Changes to a nanobody against a Kribbella DksA-type protein

The target is a DksA C4-type domain-containing protein from Kribbella, and the sequence used may be one domain of it.

Target sequence: MTHQISAADNRRLEPAQLTVLRASLYEQLLFRRQQLRDIARSADDVSGTAGARDTAAHSEIRDKLAVAARTALADTEAALARMDAGRYGGCGRCGRTISLQCLSVHPQARYCTLCQHFLVTQQ

The site combines the target's helical residues Q101, C102, V105, T113, L114, Q116, H117, F118, L119 and T121 with its loop residues R96, S99 and H106. The binder is a nanobody, numbered sequentially along its chain rather than by an antibody scheme. All structures and binding effects here are computed, not measured.

Starting nanobody: QVKLEESGGGLVQAGGSLRLSCAASGRTSIIQAMGWFRQTPGKERELVAAIDLDDGSTHYADSVKGRFTISRDNAKSTVYLQMNSLKPEDTAVYYCAAAGISPSDKYWGPGTQVTVSS

The predicted pose of the binder on its target:
């Protein structure tokens, strides 16, 4: 593991903290993969049997759940990839450290609070 | 939760200066960043300046760089915007904003009018 200090690559988390956060992300990964399998199985179960009105309502809800699950999975995978590359915990906009308090609540976070609220969301 | 109050707005001649203040009260310990936005009628709010309350780092809109300075007073939970070399284009309602960790932790002040006459 290479120790590196720069303005664009702020202080890394301690190994114990990374271990806890990686475990949390991996649990989320497994949960989202299972959620998507369950959604896909549900779609197969209703084919050819339900009334059009009930089928349409179930399809809309299932589609929204699938979009949310795929988004969460992608964010989780991206966070794990950053961890493997040694870039986890740095803000993707300004390069400064994302606080442990923020990462404890949002381990998938890509941006520090300033950038998330004031710079990224303006577009 | 968090209340923001701006002061220091008003009417000033082009080339003049104003200093805006924003005082935060309530659960101020959750605030990690503060900044100033401005809005003219019919346009979206635009970021003017922001400051990280932990490390003091700042960001400025290109249109105000070199003329405006954001600063903080951590003892009073107050941030300032020093506006120098004001232009008529700077005329707007200026809003203070504060942000915390959660997506819902974004707070706005009621706004203060700045008018720069030519």
């Amino acid at each position: 593991m290479t120790h590196q200090i720069s303005a664009a690559d702020n202080r890394r988390l301690e190994p114990a903290q990374l271990t806890v956060l990686r475990a949390s992300l991996y649990e989320q990964l497994l949960f989202r993969r299972q959620q998507l399998r369950d959604i896909a199985r549900s779609a197969d179960d209703v084919s050819g049997t339900a009334g059009a009105r009930d089928t349409a309502a179930h399809s809309e809800i299932r589609d929204k759940l699938a979009v949310a699950a795929r988004t969460a999975l992608a964010d989780t995978e991206a966070a794990l990839a950053r961890m493997d590359a040694g870039r986890y915990g740095g803000c993707g906009r300004c390069g400064r450290t994302i606080s442990l308090q923020c990462l404890s609540v949002h381990p998938q976070a890509r941006y520090c609070t300033l950038c998330q609220h004031f710079l990224v969301t303006q577009q | 939760q968090v209340k923001l109050e701006e002061s220091g707005g008003g009417l000033v001649q082009a080339g003049g200066s104003l200093r805006l203040s924003c005082a935060a009260s309530g659960r101020t310990s959750i605030i990690q960043a503060m900044g100033w936005f401005r809005q003219t009628p019919g346009k979206e709010r635009e970021l003017v300046a922001a400051i990280d309350l932990d490390d003091g780092s700042t960001h400025y809109a290109d249109s105000v760089k070199g003329r405006f300075t954001i600063s903080r007073d951590n003892a009073k939970s107050t941030v300032y915007l020093q506006m120098n070399s004001l232009k008529p284009e700077d005329t707007a309602v200026y809003y203070c904003a504060a942000a915390g960790i959660s997506p819902s932790d974004k707070y706005w002040g009621p706004g203060t009018q700045v008018t720069v006459s030519s």

At the start, the binder's F37, A50, A97, A99 and K106 lie against target F118. Binder A33 and A50 meet target L114, and binder L47 and H59 cover target L119. Binder D55 and S57 engage target R96, Q32 hydrogen-bonds to target T113, and G100, S102 and K106 hydrogen-bond to target H117. Every change is made to the parent sequence, meaning the best design so far.

S102N, in CDR3, gives a better predicted binder. Asparagine keeps the serine's backbone hydrogen bond to target H117 and adds a hydrogen bond to target H106, although binder I101 loses its packing on target Q101. The longer polar side chain probably helps by reaching the second histidine. This variant becomes the parent sequence.

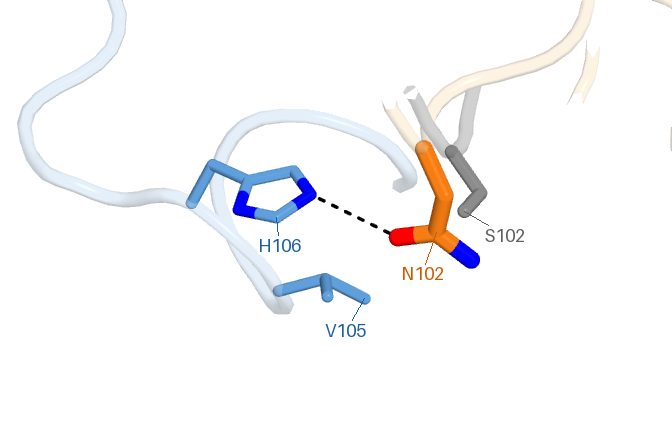
S102N beside target V105 and H106, with the old side chain in gray, the new one in orange and target residues in blue. Throughout, dashed lines are the polar contacts of just the one model drawn; the text counts only contacts that most of the models share.

G35L, in CDR1, scores far below the parent sequence. The glycine only grazes target F118, and with leucine the model finds no reliable binding arrangement. A likely explanation is that a side chain here takes up room the target's ring needs.

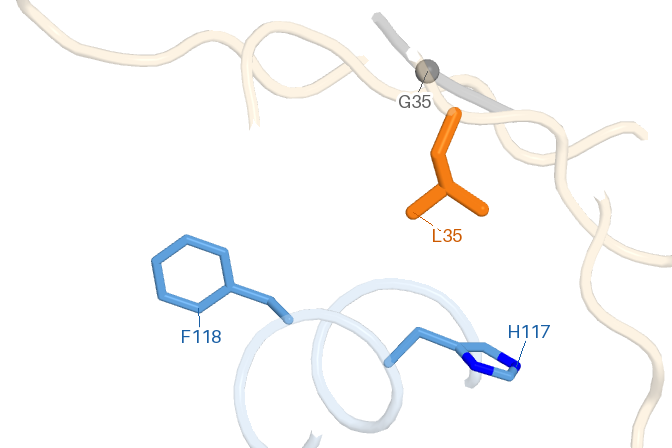
G35L with target H117 and F118.

A33F, also in CDR1, is predicted to be harmful. Phenylalanine extends the alanine's contact with target L114 to T113, while binder H59 reaches target C94 and binder W108 reaches target F118. However, binder Q32, A50 and S57 stop packing on target T113, F118 and R96, respectively. The ring seems to gain its contacts at its neighbors' expense.

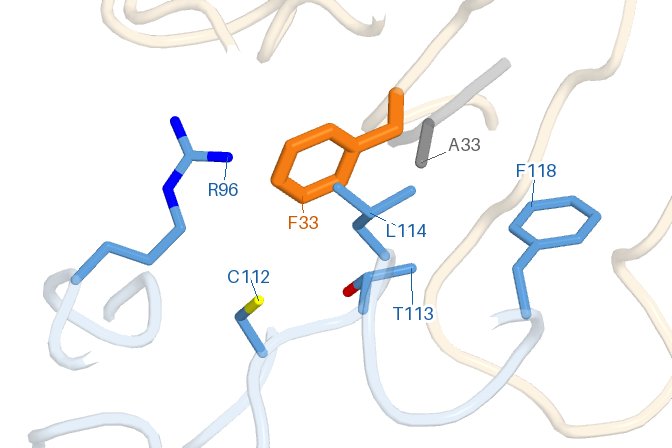
A33F among target R96, C112, T113, L114 and F118.

With H59Q in CDR2 and A98W and K106V in CDR3, the nanobody is far less likely to bind, by the model. No dependable pose emerges. In the parent sequence, H59 rests on target L119, A98 skims target F118, and K106 lies along target H117 and F118 while hydrogen-bonding to the H117 backbone. Valine cannot make that side-chain bond and tryptophan may crowd the site, but the effects cannot be separated.

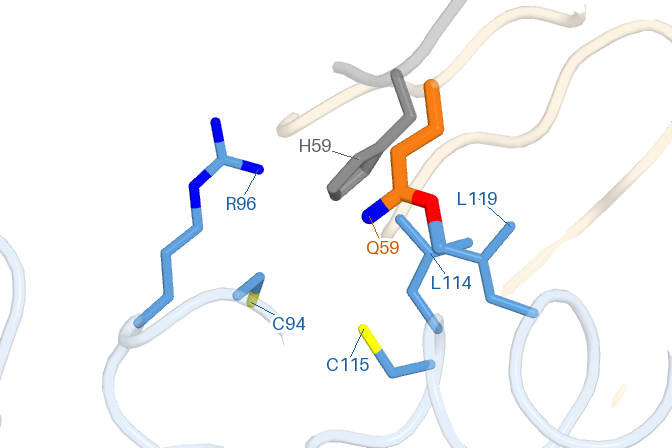
H59Q near target C94, R96, L114, C115 and L119.

Together, D54E and S57T in CDR2 and G100K in CDR3 make a poorer predicted binder. Neither acid at position 54 holds a steady contact, and K100 keeps the backbone bond to target H117. T57 still touches target R96 but loses the serine's hydrogen bond. Binder D52 gains a salt bridge to that arginine, and binder A33 and I101 gain packing on target F118 and Q101. These mixed contacts do not single out a cause.

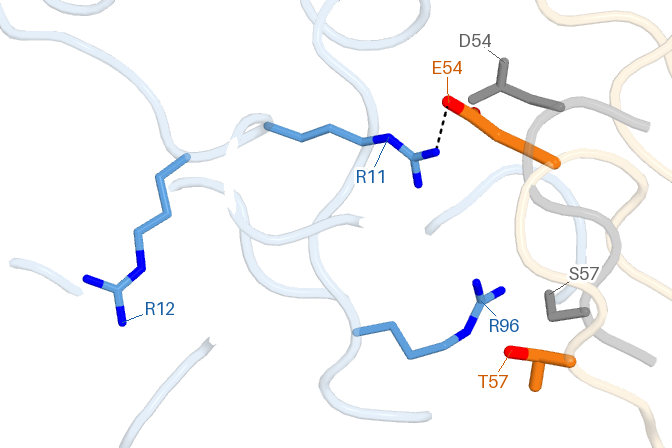
S57T and D54E with target R11, R12 and R96.

G100Y on its own scores below the parent sequence. Its backbone bond to target H117 survives, but the pose shifts. Binder Q32 leaves target Q101 and T113 to hydrogen-bond with H117, while binder A33 and D52 settle against target F118 and L114. Accommodating a bulky side chain here may push the nanobody into a less favorable position.

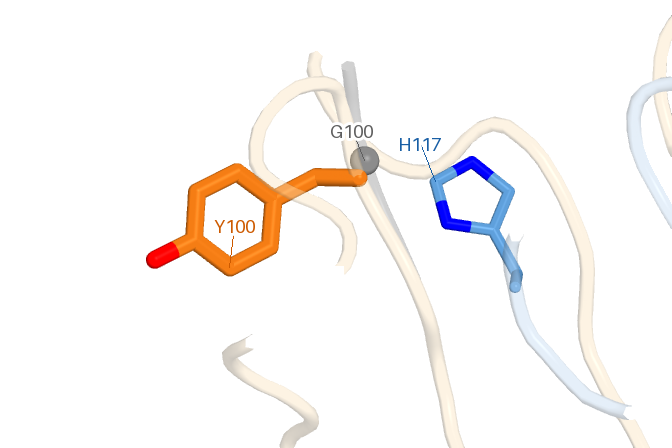
G100Y and target H117, with the old binder laid onto the new pose.

D105N, in CDR3, leaves the nanobody less likely to bind, by the model. Both aspartate and asparagine make only glancing contact with target H117, but binder N102 loses its hydrogen bond to target H106. The effect may therefore be indirect, through the shape of the loop.

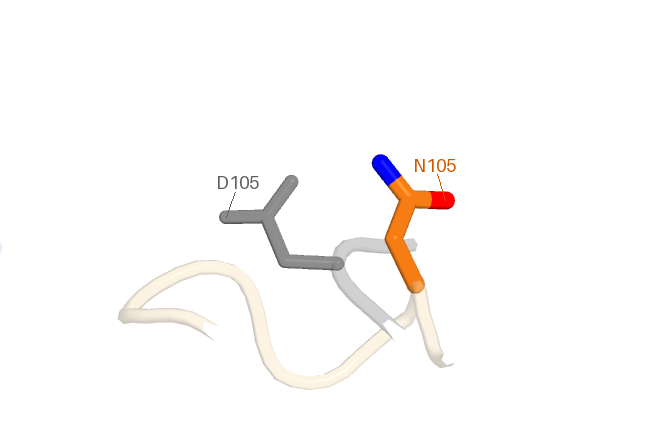
D105N, with no target residue close enough to be drawn.

A33S is a poorer predicted binder. Serine trades the alanine's packing on target L114 for a hydrogen bond to target H117 and contact with F118. Binder Q32 lets go of target T113, and binder S57 stops packing on target R96. Since phenylalanine also disturbs these neighbors, position 33 appears to suit a residue that is both small and nonpolar.

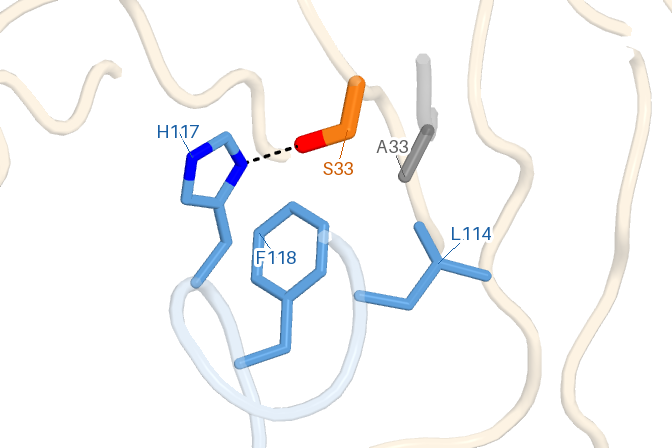
A33S beside target L114, H117 and F118.

The CDR2 change I51P is predicted to be harmful. Either residue just brushes target L114, yet the pose moves. Binder Q32 loses target Q101 and T113, while in the framework F37 meets target L119 and E44 forms a salt bridge with target R93. Proline restricts the backbone and lacks an amide hydrogen, so it may distort the strand leading into the loop.

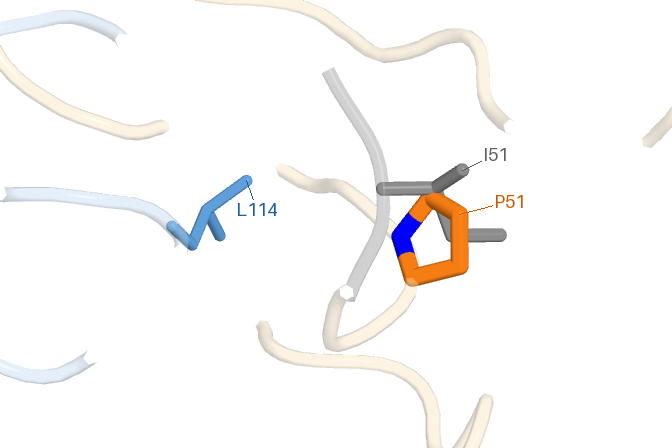
I51P with target L114.

The variant combining A33L, D55E and A99I scores far below the parent sequence. The model cannot place it with confidence. In the parent sequence, A33 sits against target L114 and A99 against target H117 and F118, while D55 by now has little contact with target R96. Enlarging both alanines plausibly overfills the center of the interface, though no change is isolated.

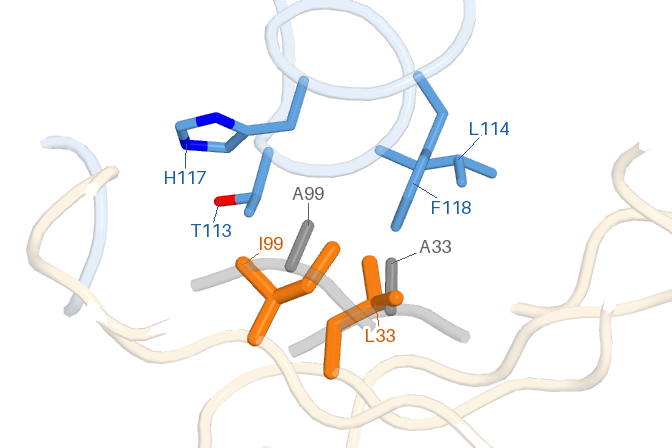
A99I and A33L among target T113, L114, H117 and F118.

With S57Y, in CDR2, the nanobody is more likely to bind, by the model. Tyrosine gives up the serine's hydrogen bond to target R96 but keeps the packing, and binder D52 gains a salt bridge to the same arginine. That bridge also appears in the lower-scoring variant containing S57T, so it does not guarantee a gain. The aromatic ring, a good general partner for arginine's flat, charged end, may be what matters. The change joins the parent sequence.

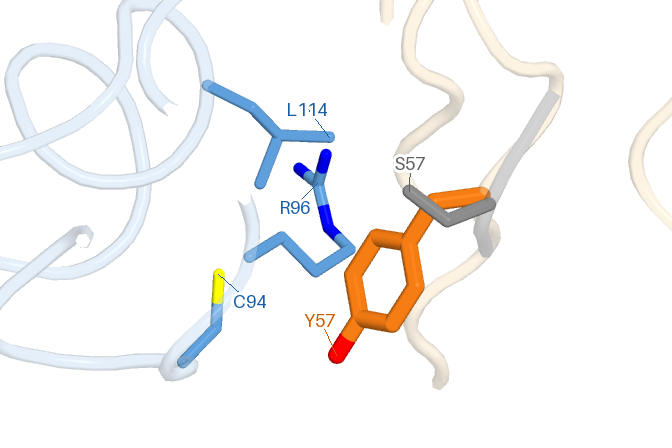
S57Y near target C94, R96 and L114.

G35P, I51M and N102V together give a much poorer predicted binder. P35 presses on target F118, which glycine hardly touches, and M51 loses the faint contact with target L114. V102 retains neither of the asparagine's bonds to target H106 and H117. Binder Q32 loses its bond to target T113, and binder A50 comes off target F118. Binder D52, Y57 and I101 gain packing on target R96, L114 and Q101, evidently without compensating. Crowding at position 35 would agree with G35L, but the other changes may contribute.

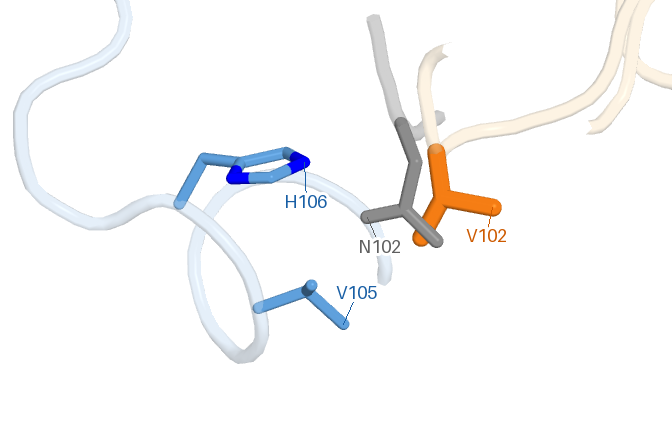
N102V beside target V105 and H106.

A99G, in CDR3, is predicted to be harmless, scoring about level with the parent sequence. Without the methyl group, packing on target H117 and F118 fades to a light touch. Binder K106 also leaves target F118, while binder I101 regains target Q101. The methyl seems dispensable, but the parent sequence stays as it is.

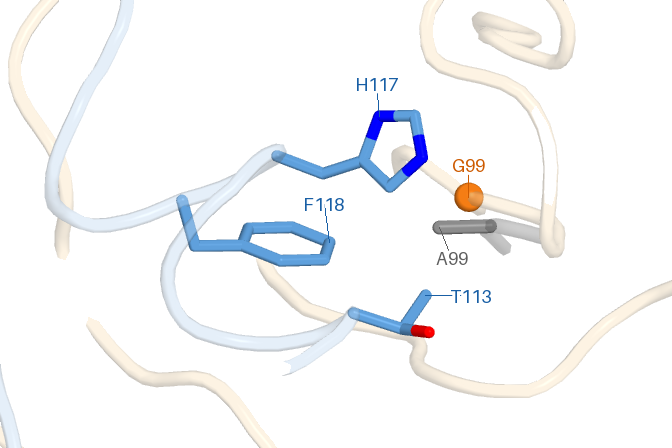
A99G with target T113, H117 and F118.

Combining Q32G in CDR1 with A99G and I101Y in CDR3 scores above the parent sequence. G32 surrenders the glutamine's hydrogen bonds to target Q101 and T113, and G99 again makes little contact. Y101 loses the isoleucine's backbone bond to target H106 but spreads across target Q101, C102 and V105. Binder A33 gains target T113, binder D52 gains target L114, and binder D54 hydrogen-bonds to target S99. Meanwhile, binder N102 loses its bonds to both target histidines, and binder K106 leaves target F118. Because A99G alone is neutral, the gain probably involves the broader tyrosine, the space freed at position 32, or both. All three changes are carried forward.

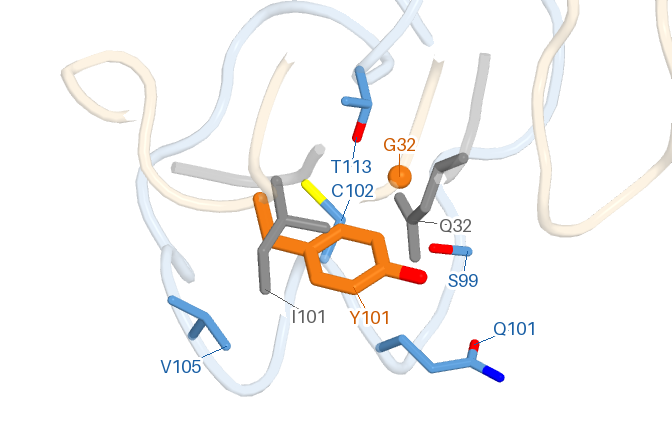
I101Y and Q32G with target S99, Q101, C102, V105 and T113.

D105K makes no appreciable difference to predicted binding. Lysine, like aspartate, only skims target H117. Tolerance of a reversed charge suggests that the earlier loss with D105N is not simply about charge, and the N102 bond lost then is already absent here. The parent sequence keeps aspartate.

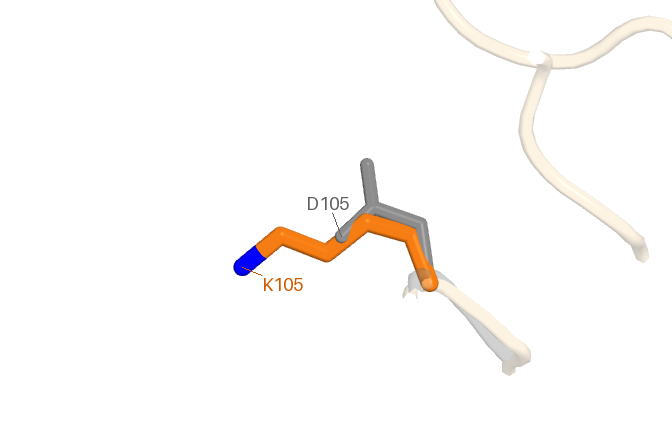
D105K, with no target residue near enough to be shown.

G100A scores about the same as the parent sequence and is not adopted. The backbone bond to target H117 persists, as it does with lysine and tyrosine. A methyl group apparently fits here, whereas the variants with larger side chains, made on an earlier parent sequence, score lower.

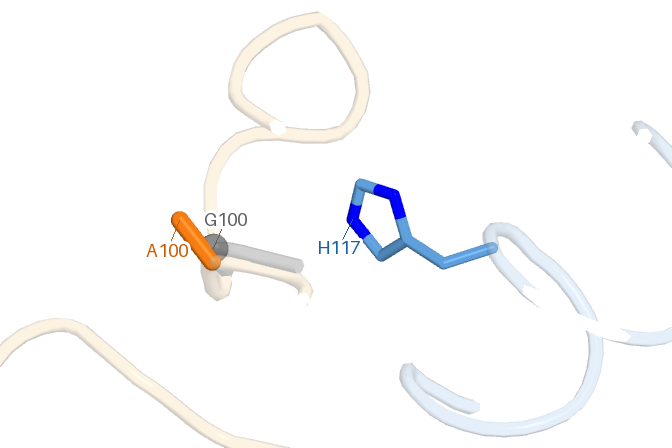
G100A beside target H117.

The best design overall carries Q32G, S57Y, A99G, I101Y and S102N. It is a far better predicted binder than the starting nanobody, and its interface is modelled with confidence.

Final nanobody: QVKLEESGGGLVQAGGSLRLSCAASGRTSIIGAMGWFRQTPGKERELVAAIDLDDGYTHYADSVKGRFTISRDNAKSTVYLQMNSLKPEDTAVYYCAAGGYNPSDKYWGPGTQVTVSS

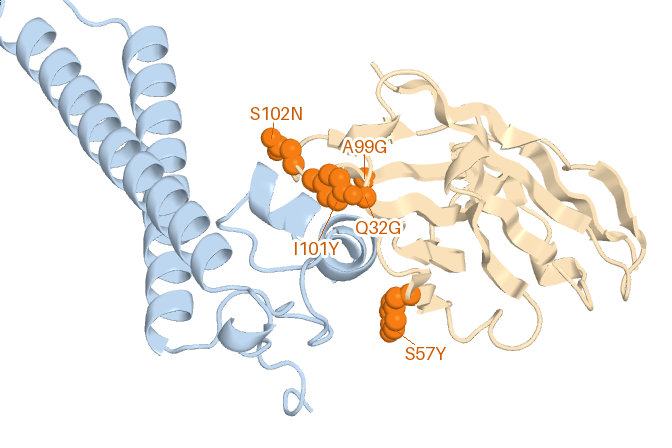
The final complex, with the target in pale blue, the binder in pale orange and side chains that differ from the start as orange spheres.

The predictions favor a close, mostly nonpolar fit around target L114 and F118, supplied by binder A33, F37, L47, A50 and A97, with binder H59 against target L119. They favor alanine at binder position 33, glycine at 35, and glycine or alanine at 99 and 100. The backbone of position 100 bonds to target H117, and binder K106 packs alongside.

Around that center, the favored design has aromatic and acidic side chains. Binder Y57, D52 and D55 engage target R96, and binder D54 bonds to target S99. Binder Y101 covers target Q101, C102 and V105, accompanied by glycine at 32, and binder P103 meets target H106 and Q116. Asparagine is preferred to serine at binder position 102 when first introduced, although its hydrogen bonds do not persist. The predictions argue against bulk at binder positions 33, 35 and 100, serine at 33, proline at 51 and, in the setting tested, asparagine at 105.